# Building a minibinder against the RecX protein of Gordonia: a design review

The target is the regulatory protein RecX from Gordonia, possibly one domain of it; RecX proteins are best known for regulating the recombinase RecA.

Target sequence: MRSADTEDDAAPGRGGERQPPSAWDAALRLLGVRARSRQEMRDRLTKKGFEPAVVDDVMTRLDRSQLLDDDDFATEWVRSRHMHSGRGRVALRQELRQKGVDSAIIENALEEIDPAGERAIAARLVERKLSVSDAELAQQDRVHREKVFRRLAGMLLRRGYPQSLAIEVVEQVLAETSAES

Starting binder, 69 residues: MIPRSEYRALYSALLEAVREYRRSSDPGRRARARRAIVFYLRELEEGIGDEAAERVLIEVWEEVEAEEE

A model of the two together, with the target as the first chain:
């Protein structure tokens, strides 16, 4: 009589073959970070090297699961970039356009920006950038005031604030500094 | 194969996250709910595999849609 001497061979699980992430897994990882537009998701999966047919399948599956929604993406994007990164509406429009969001959706999302709130954020950015010495010199020297004005307005323009708002805010902050001294 | 109790917990959590996502009008709550959906889906994938987890998500989504009538 012979007993089976088959001991469970402890096949090493470590260093075992690991499947590359599927396109579906890659998509879920991207969504775990933040919402994505339909165009960004397709672009990211393509850049990862997935074949077009595979990308199309993932996009269809995401659509069925309703995990892609350009309205929700645009709303989240505006809220995050405006409130946390101090971006003005001009930059937000361009950023969303670059993400492939439809113009009507972009404008709807931008309508949620409170104009007084946008102005307040811009004013705080200017106040933080305006040094005490520049403020003092700007009160006493028209040439220095013009240089400070251009620098501060340029900073707001680079952050995507409309030009008229940038001008008004910088003039207001410089005038308020003058009145308080 | 995951234990039946763990599967039920993940299923229930996913269902609640999908409900929150579909029913909330607050963008912050929707964003958190979406991240929860993705998190629980990935936990299910680890337990029952990618294809089965996707089927569960689709069934949950359809169930919540039916509730909205």
């Amino acid at each position: 009589m012979r007993s089976a001497d088959t001991e469970d061979d402890a096949a090493p699980g470590r260093g075992g073959e690991r499947q590359p992430p599927s396109a579906w897994d890659a998509a879920l990882r991207l969504l775990g970070v933040r919402a994505r537009s339909r165009q960004e998701m397709r672009d990211r999966l393509t850049k990862k090297g997935f074949e077009p047919a595979v990308v199309d399948d993932v996009m269809t599956r995401l659509d069925r699961s309703q995990l892609l929604d350009d309205d929700d993406f645009a709303t989240e994007w505006v809220r995050s970039r405006h409130m946390h990164s101090g971006r003005g509406r001009v930059a937000l429009r361009q950023e969303l356009r670059q993400k492939g969001v439809d113009s009507a959706i972009i404008e709807n999302a931008l309508e949620e920006i409170d104009p007084a709130g946008e102005r307040a954020i811009a004013a705080r950015l200017v106040e933080r950038k305006l040094s005490v010495s520049d403020a003092e010199l700007a009160q006493q020297d028209r040439v220095h005031r013009e240089k400070v004005f251009r620098r501060l307005a340029g900073m707001l323009l680079r952050r995507g604030y409309p030009q008229s708002l940038a001008i008004e805010v910088v003039e207001q902050v410089l005038a308020e500094t003058s009145a308080e001294s | 194969m995951i234990p039946r109790s763990e599967y039920r917990a993940l299923y229930s959590a996913l269902l609640e996250a999908v409900r929150e996502y579909r029913r909330s009008s607050d963008p912050g709550r929707r964003a958190r709910a979406r991240r929860a959906i993705v998190f629980y889906l990935r936990e299910l994938e680890e337990g029952i595999g990618d294809e089965a987890a996707e089927r569960v998500l689709i069934e949950v989504w359809e169930e919540v849609e039916a509730e909205e009538e």

## The site

The binder is a bundle of three helices. It sits on a surface built from target helices and the loops between them, running from Ser22 to Arg34 and from Arg61 to Arg79. The surface is mixed: Leu28 and Leu31 offer a greasy patch, Asp25, Asp72 and Glu76 carry negative charge, and Arg29, Arg61, Arg64 and Arg79 carry positive charge.

In the starting design, helix 2 of the binder runs across the middle. Its Val38 and Leu41 cover the leucines, its Arg30 pairs with the target's Asp72, and its Arg42 pairs with Asp25. Helix 1 adds Tyr21 near Asp72. Helix 3 brings Glu54 to Arg61 and Trp61 to Gln66.

Structures and outcomes here are computed, not measured: each change in binding reflects how favorably a structure prediction model judges that variant's interface. Whether any of these designs really binds is unknown. Every round starts from the best design so far, and its swaps are kept only if the result is predicted to be better.

## Round 1: R30T

Arg30 sits on helix 2 of the binder, where it forms a salt bridge with the target's Asp72. The swap puts a short, uncharged threonine there.

The thing to know about R30T is that it is predicted to weaken the interaction with the target, so the best design so far stays as it is. The model no longer settles on a trustworthy placement, so new contacts can't be read. The likely reason is the lost positive charge, since threonine cannot pair with Asp72.

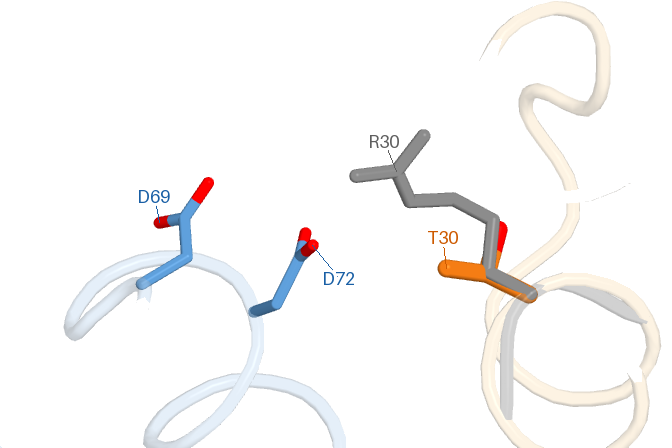
Close-up of R30T on the binder, laid onto the earlier design's pose, with the old side chain in gray, the new one in orange and the target's Asp69 and Asp72 in blue. Throughout, dashed lines are the polar contacts of just the one model drawn; the discussion ignores those that don't recur across predictions.

## Round 2: R22N/R30N/R42W

Three binder arginines change together. Arg22 on helix 1 only grazes the target's Gln66. Arg30 holds the salt bridge with Asp72. Arg42 on helix 2 pairs with Asp25 and lies against Leu28, though it also sits near the like-charged Arg29.

In this binder, R22N/R30N/R42W is predicted to reduce binding, and the swaps are dropped. Again the model gives no dependable arrangement to inspect. Two salt bridges to target acids are given up at once, which probably hurts, but the round cannot say which swap matters most.

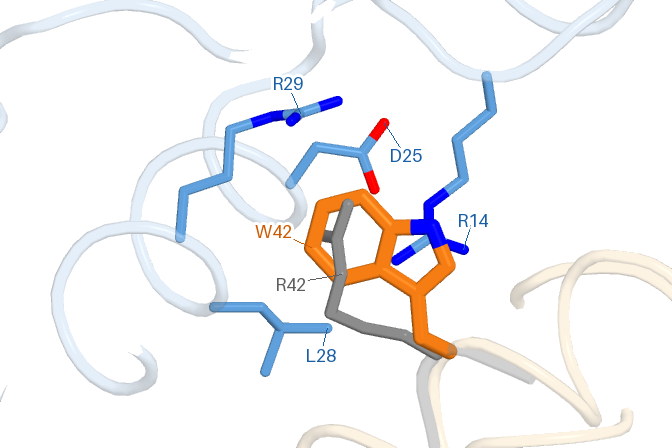
Close-up of R42W on the binder, with the target's Arg14, Asp25, Leu28 and Arg29.

## Round 3: R30I/I37A/L41M

All three positions are on helix 2 of the binder. Arg30 pairs with the target's Asp72, Ile37 lightly brushes Leu67, and Leu41 rests on Leu28.

Note on R30I/I37A/L41M: it is predicted to weaken affinity for the target, and the best design so far is unchanged. The model is unsure where this variant sits, so its contacts are not informative. Isoleucine at position 30 cannot replace arginine's charge, a plausible part of the cause, but the other two swaps may contribute as well.

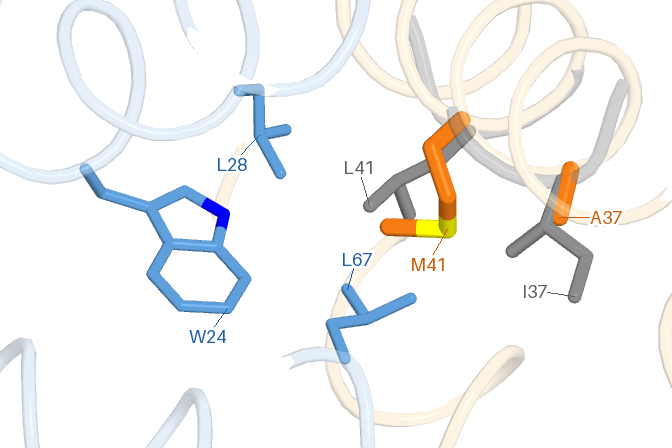
Close-up of I37A and L41M on the binder, laid onto the earlier design's pose, with the target's Trp24, Leu28 and Leu67.

## Round 4: Y21W

Tyr21 is on helix 1 of the binder and hydrogen-bonds to the target's Asp72. The swap replaces it with tryptophan, a larger aromatic.

Y21W in the binder is expected to leave affinity for the target about the same, so it is not carried forward. Trp21 now lies against Asp72 without the hydrogen bond. More ring surface may roughly make up for the lost polar contact.

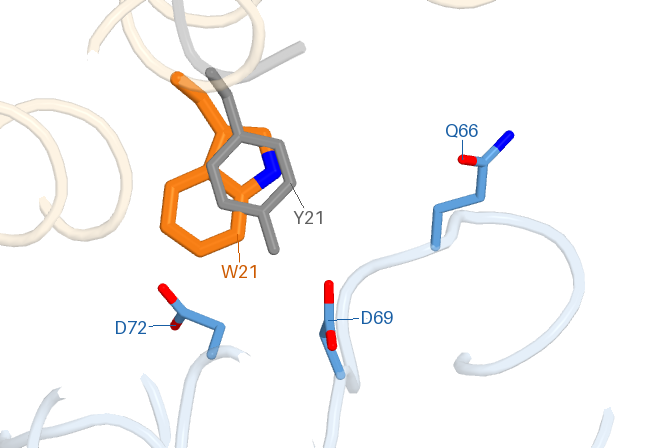
Close-up of Y21W on the binder, with the target's Gln66, Asp69 and Asp72.

## Round 5: V38F

Val38 sits mid-helix 2 of the binder, nestled against the target's Leu28 and Leu31. Phenylalanine keeps the position greasy but is much bulkier.

The thing to know about V38F is that it is predicted to weaken the interaction with the target; valine stays. No reliable pose comes back for the variant. Since phenylalanine is also hydrophobic, size is the likelier problem: the space over the two leucines may be too tight for a ring.

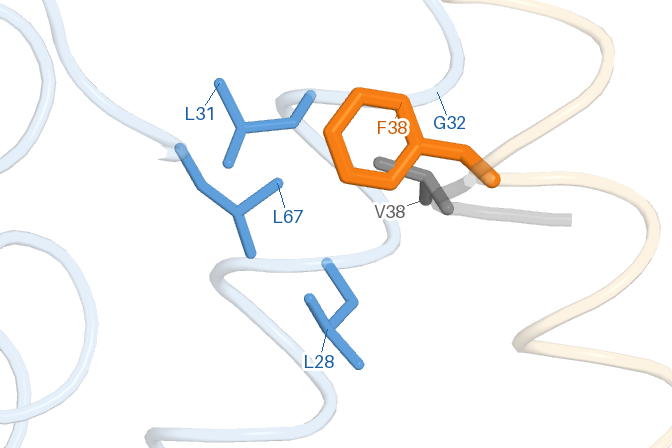
Close-up of V38F on the binder, with the target's Leu28, Leu31, Gly32 and Leu67.

## Round 6: V38M

The same valine, with the same two leucine neighbors, is now exchanged for methionine, which is longer and more flexible but has no ring.

In this binder, V38M is predicted to reduce binding, and the best design so far still carries Val38. The model is again not confident of how the variant docks. A second hydrophobic residue larger than valine fares poorly here, which fits the idea that the spot favors a compact side chain.

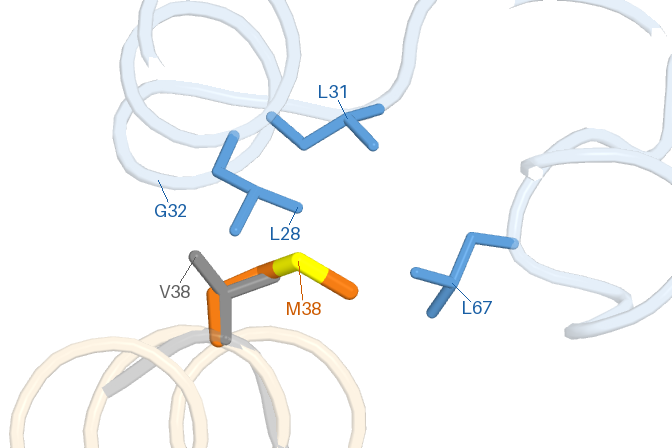
Close-up of V38M on the binder, laid onto the earlier design's pose, with the target's Leu28, Leu31, Gly32 and Leu67.

## Round 7: W61Y

Trp61 is on helix 3 of the binder, where it both lies against the target's Gln66 and hydrogen-bonds to it. Tyrosine is a smaller aromatic that carries a hydroxyl.

Note on W61Y: it is predicted to improve affinity for the target by a large margin, and it becomes part of the best design so far. Tyr61 still lies against Gln66, but without the hydrogen bond. The whole binder shifts, and its Arg34 trades a salt bridge with the target's Glu76 for one with Asp72, leaving the target's own Arg34 and Ala35. The smaller ring may permit this new seating, though the contacts alone don't explain so large a gain.

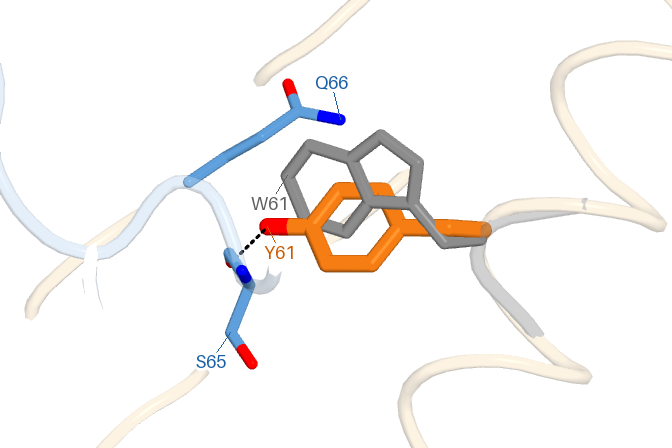
Close-up of W61Y, with the old binder laid onto the new pose, and the target's Ser65 and Gln66.

## Round 8: G47D

Gly47 is near the end of helix 2 of the binder and has no steady contact with the target. The swap adds a negatively charged side chain.

G47D in the binder is expected to leave affinity for the target essentially intact, and it is not adopted. Asp47 makes no steady contact either, which is in keeping with the flat result.

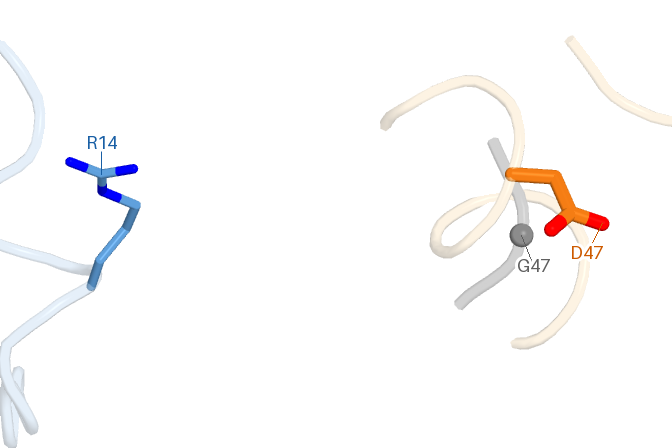
Close-up of G47D on the binder, with the target's Arg14.

## Round 9: Y21W

This swap returns, now on the shifted pose. Here Tyr21 of the binder only grazes the target's Asp69 and Asp72, having lost its earlier hydrogen bond.

The thing to know about Y21W this time is that it is predicted to strengthen the interaction with the target, and it joins the best design so far. Trp21 hydrogen-bonds to Asp72, where Tyr21 had little hold. The larger aromatic probably reaches the acid better from this pose, so the value of a swap can depend on the design around it.

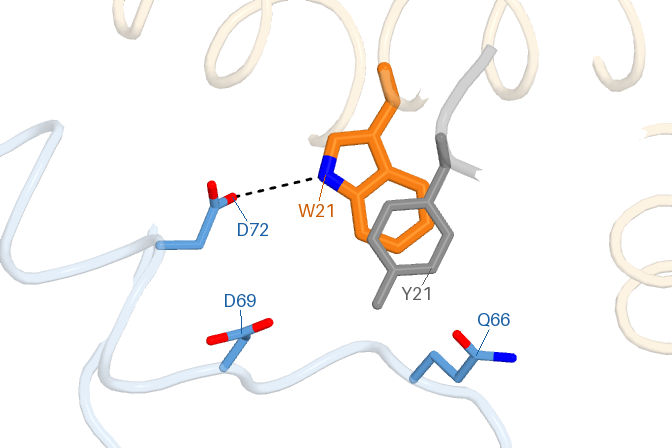
Close-up of Y21W on the binder, with the target's Gln66, Asp69 and Asp72.

## Round 10: S12P/D50E/A53G

Ser12 on helix 1 and Ala53 on helix 3 of the binder have no steady target contact. Asp50, at the start of helix 3, sits at the margin of the target's Trp24 and Arg61.

In this binder, S12P/D50E/A53G is not predicted to alter binding noticeably, so none of it is kept. Glu50 gains a hydrogen bond to Ser22, a salt bridge with Arg61 and packing on Trp24, while the binder's Arg34 loses a hydrogen bond to the backbone of Leu67. Proline and glycine both tend to disfavor helices, which might offset the new contacts, but the swaps cannot be separated.

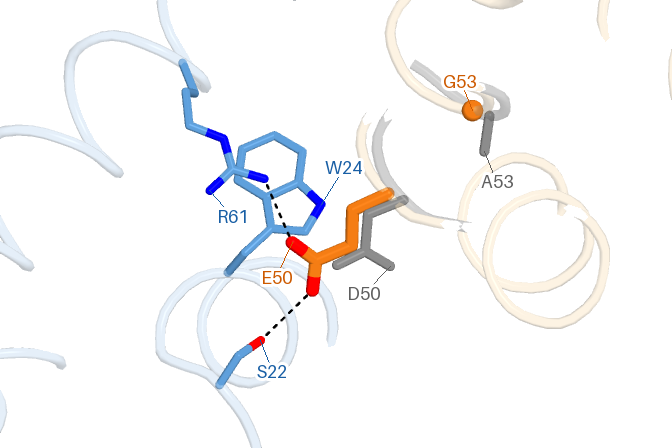
Close-up of D50E and A53G on the binder, with the target's Ser22, Trp24 and Arg61.

## Round 11: P27Y

Pro27 opens helix 2 of the binder and rests against the target's Thr75, Glu76 and Arg79. Tyrosine is far larger.

Note on P27Y: it is predicted to weaken affinity for the target, and proline remains. Tyr27 keeps Glu76 and Arg79 but leaves Thr75, and the binder's Arg34 again loses its hydrogen bond to the backbone of Leu67. The bulk of tyrosine may disturb the neighborhood, though the contact changes are modest.

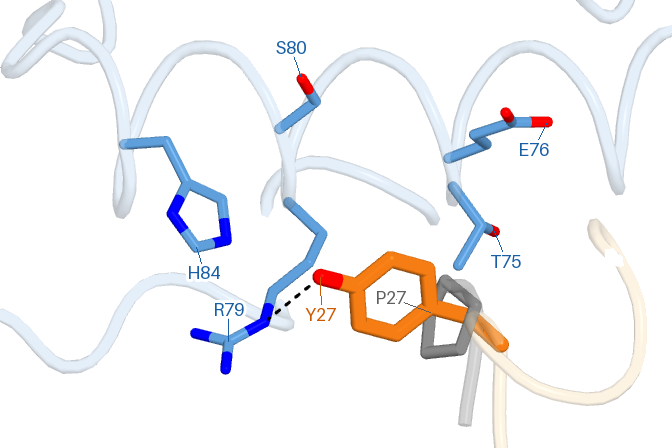
Close-up of P27Y on the binder, with the target's Thr75, Glu76, Arg79, Ser80 and His84.

## Round 12: R34K/A36D/E45S

All three are on helix 2 of the binder. Arg34 hydrogen-bonds to the backbone of the target's Gln66 and Leu67 and pairs with Asp72. Ala36 has no steady contact, and Glu45 hydrogen-bonds to Trp24.

R34K/A36D/E45S in the binder is expected to raise affinity for the target, and all three swaps are carried forward. Lys34 keeps the hydrogen bond to the backbone of Gln66 and lies against Leu67, but drops the Asp72 salt bridge. Ser45 lets go of Trp24, which Asp50 and Glu54 of the binder now cover. Listed contacts are lost as well as gained, so they don't explain the improvement, and no single swap can be credited.

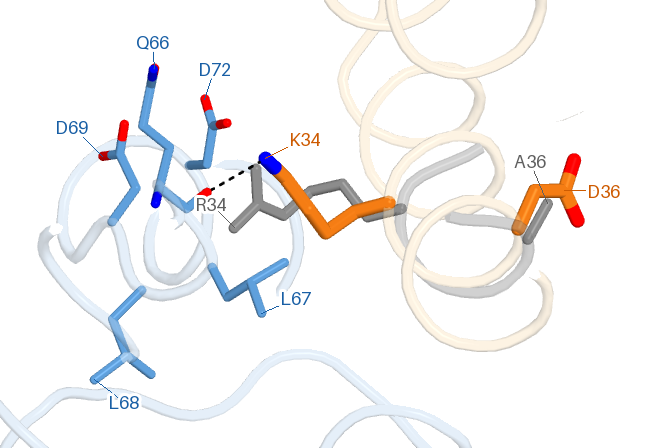
Close-up of R34K and A36D on the binder, with the target's Gln66, Leu67, Leu68, Asp69 and Asp72.

## Round 13: D50E

Asp50 of the binder now lies against the target's Trp24. Glutamate keeps the charge and extends the reach, and this time it is tried alone.

The thing to know about D50E is that it is predicted to leave the interaction with the target about as it was; aspartate stays. Glu50 does add a hydrogen bond to Ser22 and a salt bridge with Arg61. The binder's Glu54 already pairs with Arg61, so the second acid may be largely redundant.

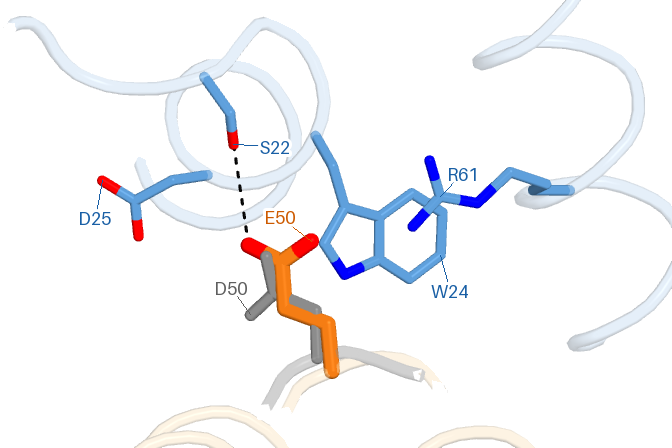
Close-up of D50E on the binder, with the target's Ser22, Trp24, Asp25 and Arg61.

## Round 14: E46Q

Glu46, late in helix 2 of the binder, has no steady contact with the target. Glutamine is similar in size but uncharged.

In this binder, E46Q is not predicted to alter binding appreciably, and it is set aside. Gln46 touches nothing steadily either, so losing the charge here appears to matter little.

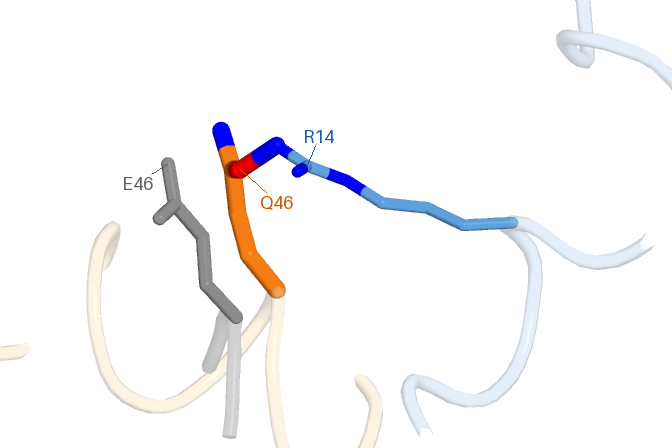
Close-up of E46Q on the binder, with the target's Arg14.

## Round 15: V38M

Methionine is tried again at position 38, now in the improved background. Val38 of the binder still covers the target's Leu28 and Leu31.

Note on V38M: it is predicted to weaken affinity for the target severely, and Val38 stays. Met38 reaches Leu31, Gly32 and Leu67 but leaves Leu28. Elsewhere the binder's Trp21 loses its hydrogen bond to Asp72, and Pro27 and Ala31 lose their packing. The longer side chain probably upsets the close fit, and the new contacts do not compensate.

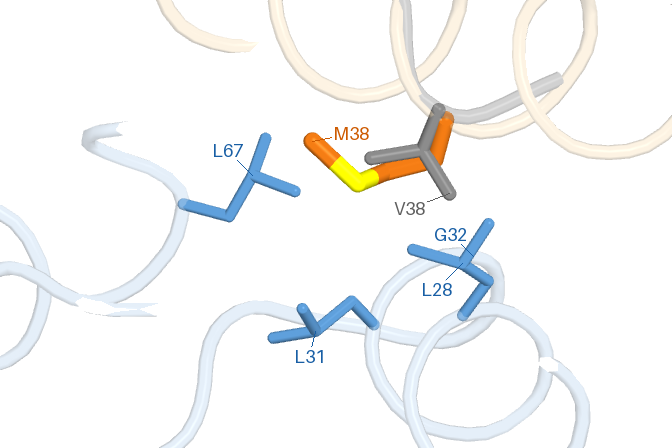
Close-up of V38M, with the old binder laid onto the new pose, and the target's Leu28, Leu31, Gly32 and Leu67.

## Round 16: P27T

Pro27 of the binder now rests only on the target's Thr75. Threonine is small and polar.

P27T in the binder is expected to leave affinity for the target much the same, so proline is retained. Thr27 touches Thr75, Glu76 and Arg79, and the binder's Arg35 gains a salt bridge with Glu76. More contacts bring no predicted gain here, and the contacts don't show why.

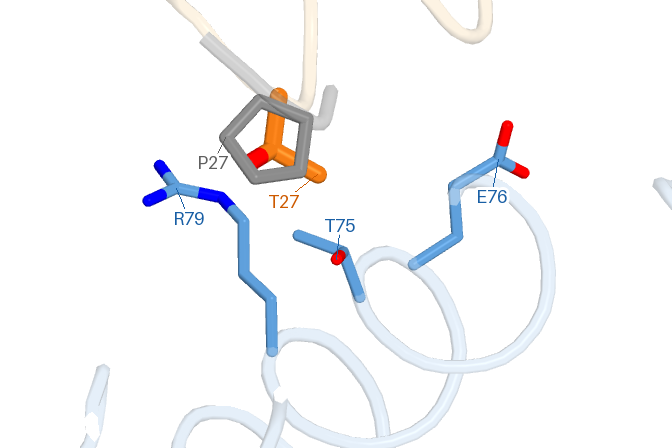
Close-up of P27T on the binder, with the target's Thr75, Glu76 and Arg79.

## Round 17: F39T

Phe39 is on helix 2 of the binder, without steady target contact. Threonine is smaller and more polar.

The thing to know about F39T is that it is predicted to leave the interaction with the target roughly alone, and it is not adopted. Thr39 makes no steady contact either, and the only listed change is Pro27 of the binder touching Arg79. A position away from the interface plausibly has little direct say in binding.

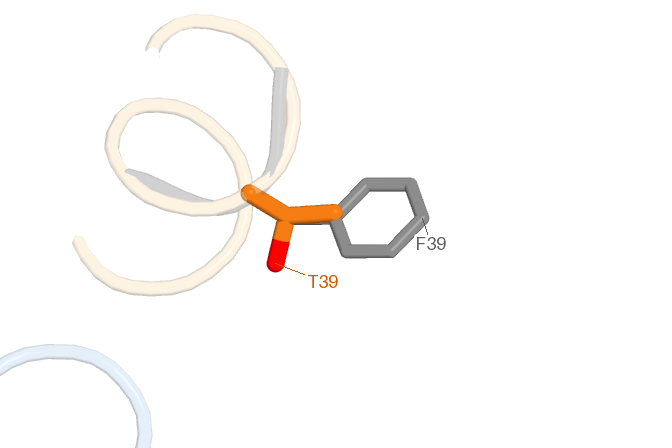
Close-up of F39T on the binder, where no target residue is close enough to be drawn.

## Round 18: R30E/I37M/V38F

Three helix 2 positions of the binder change at once. Arg30 pairs with the target's Asp72, Ile37 grazes Leu67, and Val38 covers Leu28 and Leu31.

In this binder, R30E/I37M/V38F is predicted to reduce binding, and the best design so far stands. Glu30 sits near Asp72 and Glu76, where like charges should repel. Phe38 touches Leu28, Leu31, Gly32 and Leu67, yet the pose shifts and Trp21 loses its hydrogen bond to Asp72. Lys34 of the binder picks up salt bridges with both acids, evidently not enough to compensate. The shares of the three swaps remain unresolved.

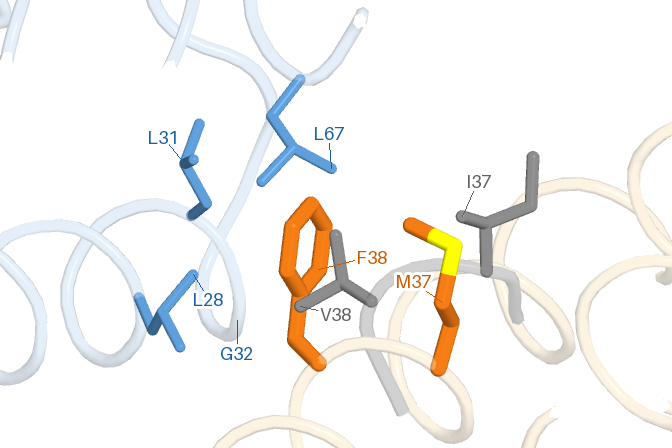
Close-up of I37M and V38F on the binder, with the target's Leu28, Leu31, Gly32 and Leu67.

## The overall best design

The best design overall is the one from Round 12. It differs from the start by Y21W, R34K, A36D, E45S and W61Y, and is predicted to bind far better.

Best binder sequence: MIPRSEYRALYSALLEAVREWRRSSDPGRRARAKRDIVFYLRELSEGIGDEAAERVLIEVYEEVEAEEE

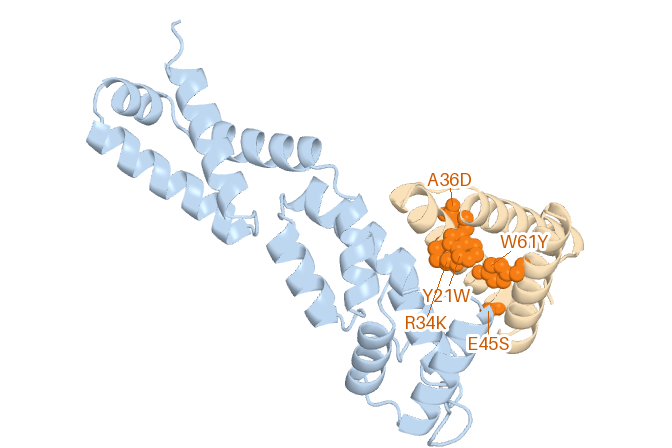
The whole complex, with the target in pale blue, the binder in pale orange and the side chains that differ from the start as orange spheres.

## What this target wants from a binder

The predictions favor a helix that lays a compact hydrophobic residue over the target's Leu28 and Leu31. Valine at binder position 38 does this, and methionine and phenylalanine each fare worse there when tried alone. Leu41 extends the same greasy contact, though it was only changed alongside other swaps.

The target's Asp72 calls for a positive charge, supplied by Arg30. Threonine alone is predicted to be worse, and asparagine, isoleucine and glutamate all appear in losing combinations. An acid facing Asp72 and Glu76 is best avoided. Arg42 plays a similar part opposite Asp25, but its swap was never isolated.

At the edges, aromatics do well when their size suits the pose. Tyrosine is strongly favored over tryptophan at position 61, near Ser65 and Gln66, while tryptophan helps at position 21 only after the binder has shifted. Lysine at 34 belongs to a winning trio, so its own worth is uncertain.

Position 27 accepts proline or threonine but not, by these predictions, tyrosine. Either acid serves at position 50, near Trp24 and Arg61. Positions 39, 46 and 47, away from steady contact, tolerate the changes tried and seem less promising places to seek affinity. Finally, added contacts are a weak guide on their own: several swaps gain them with no predicted benefit.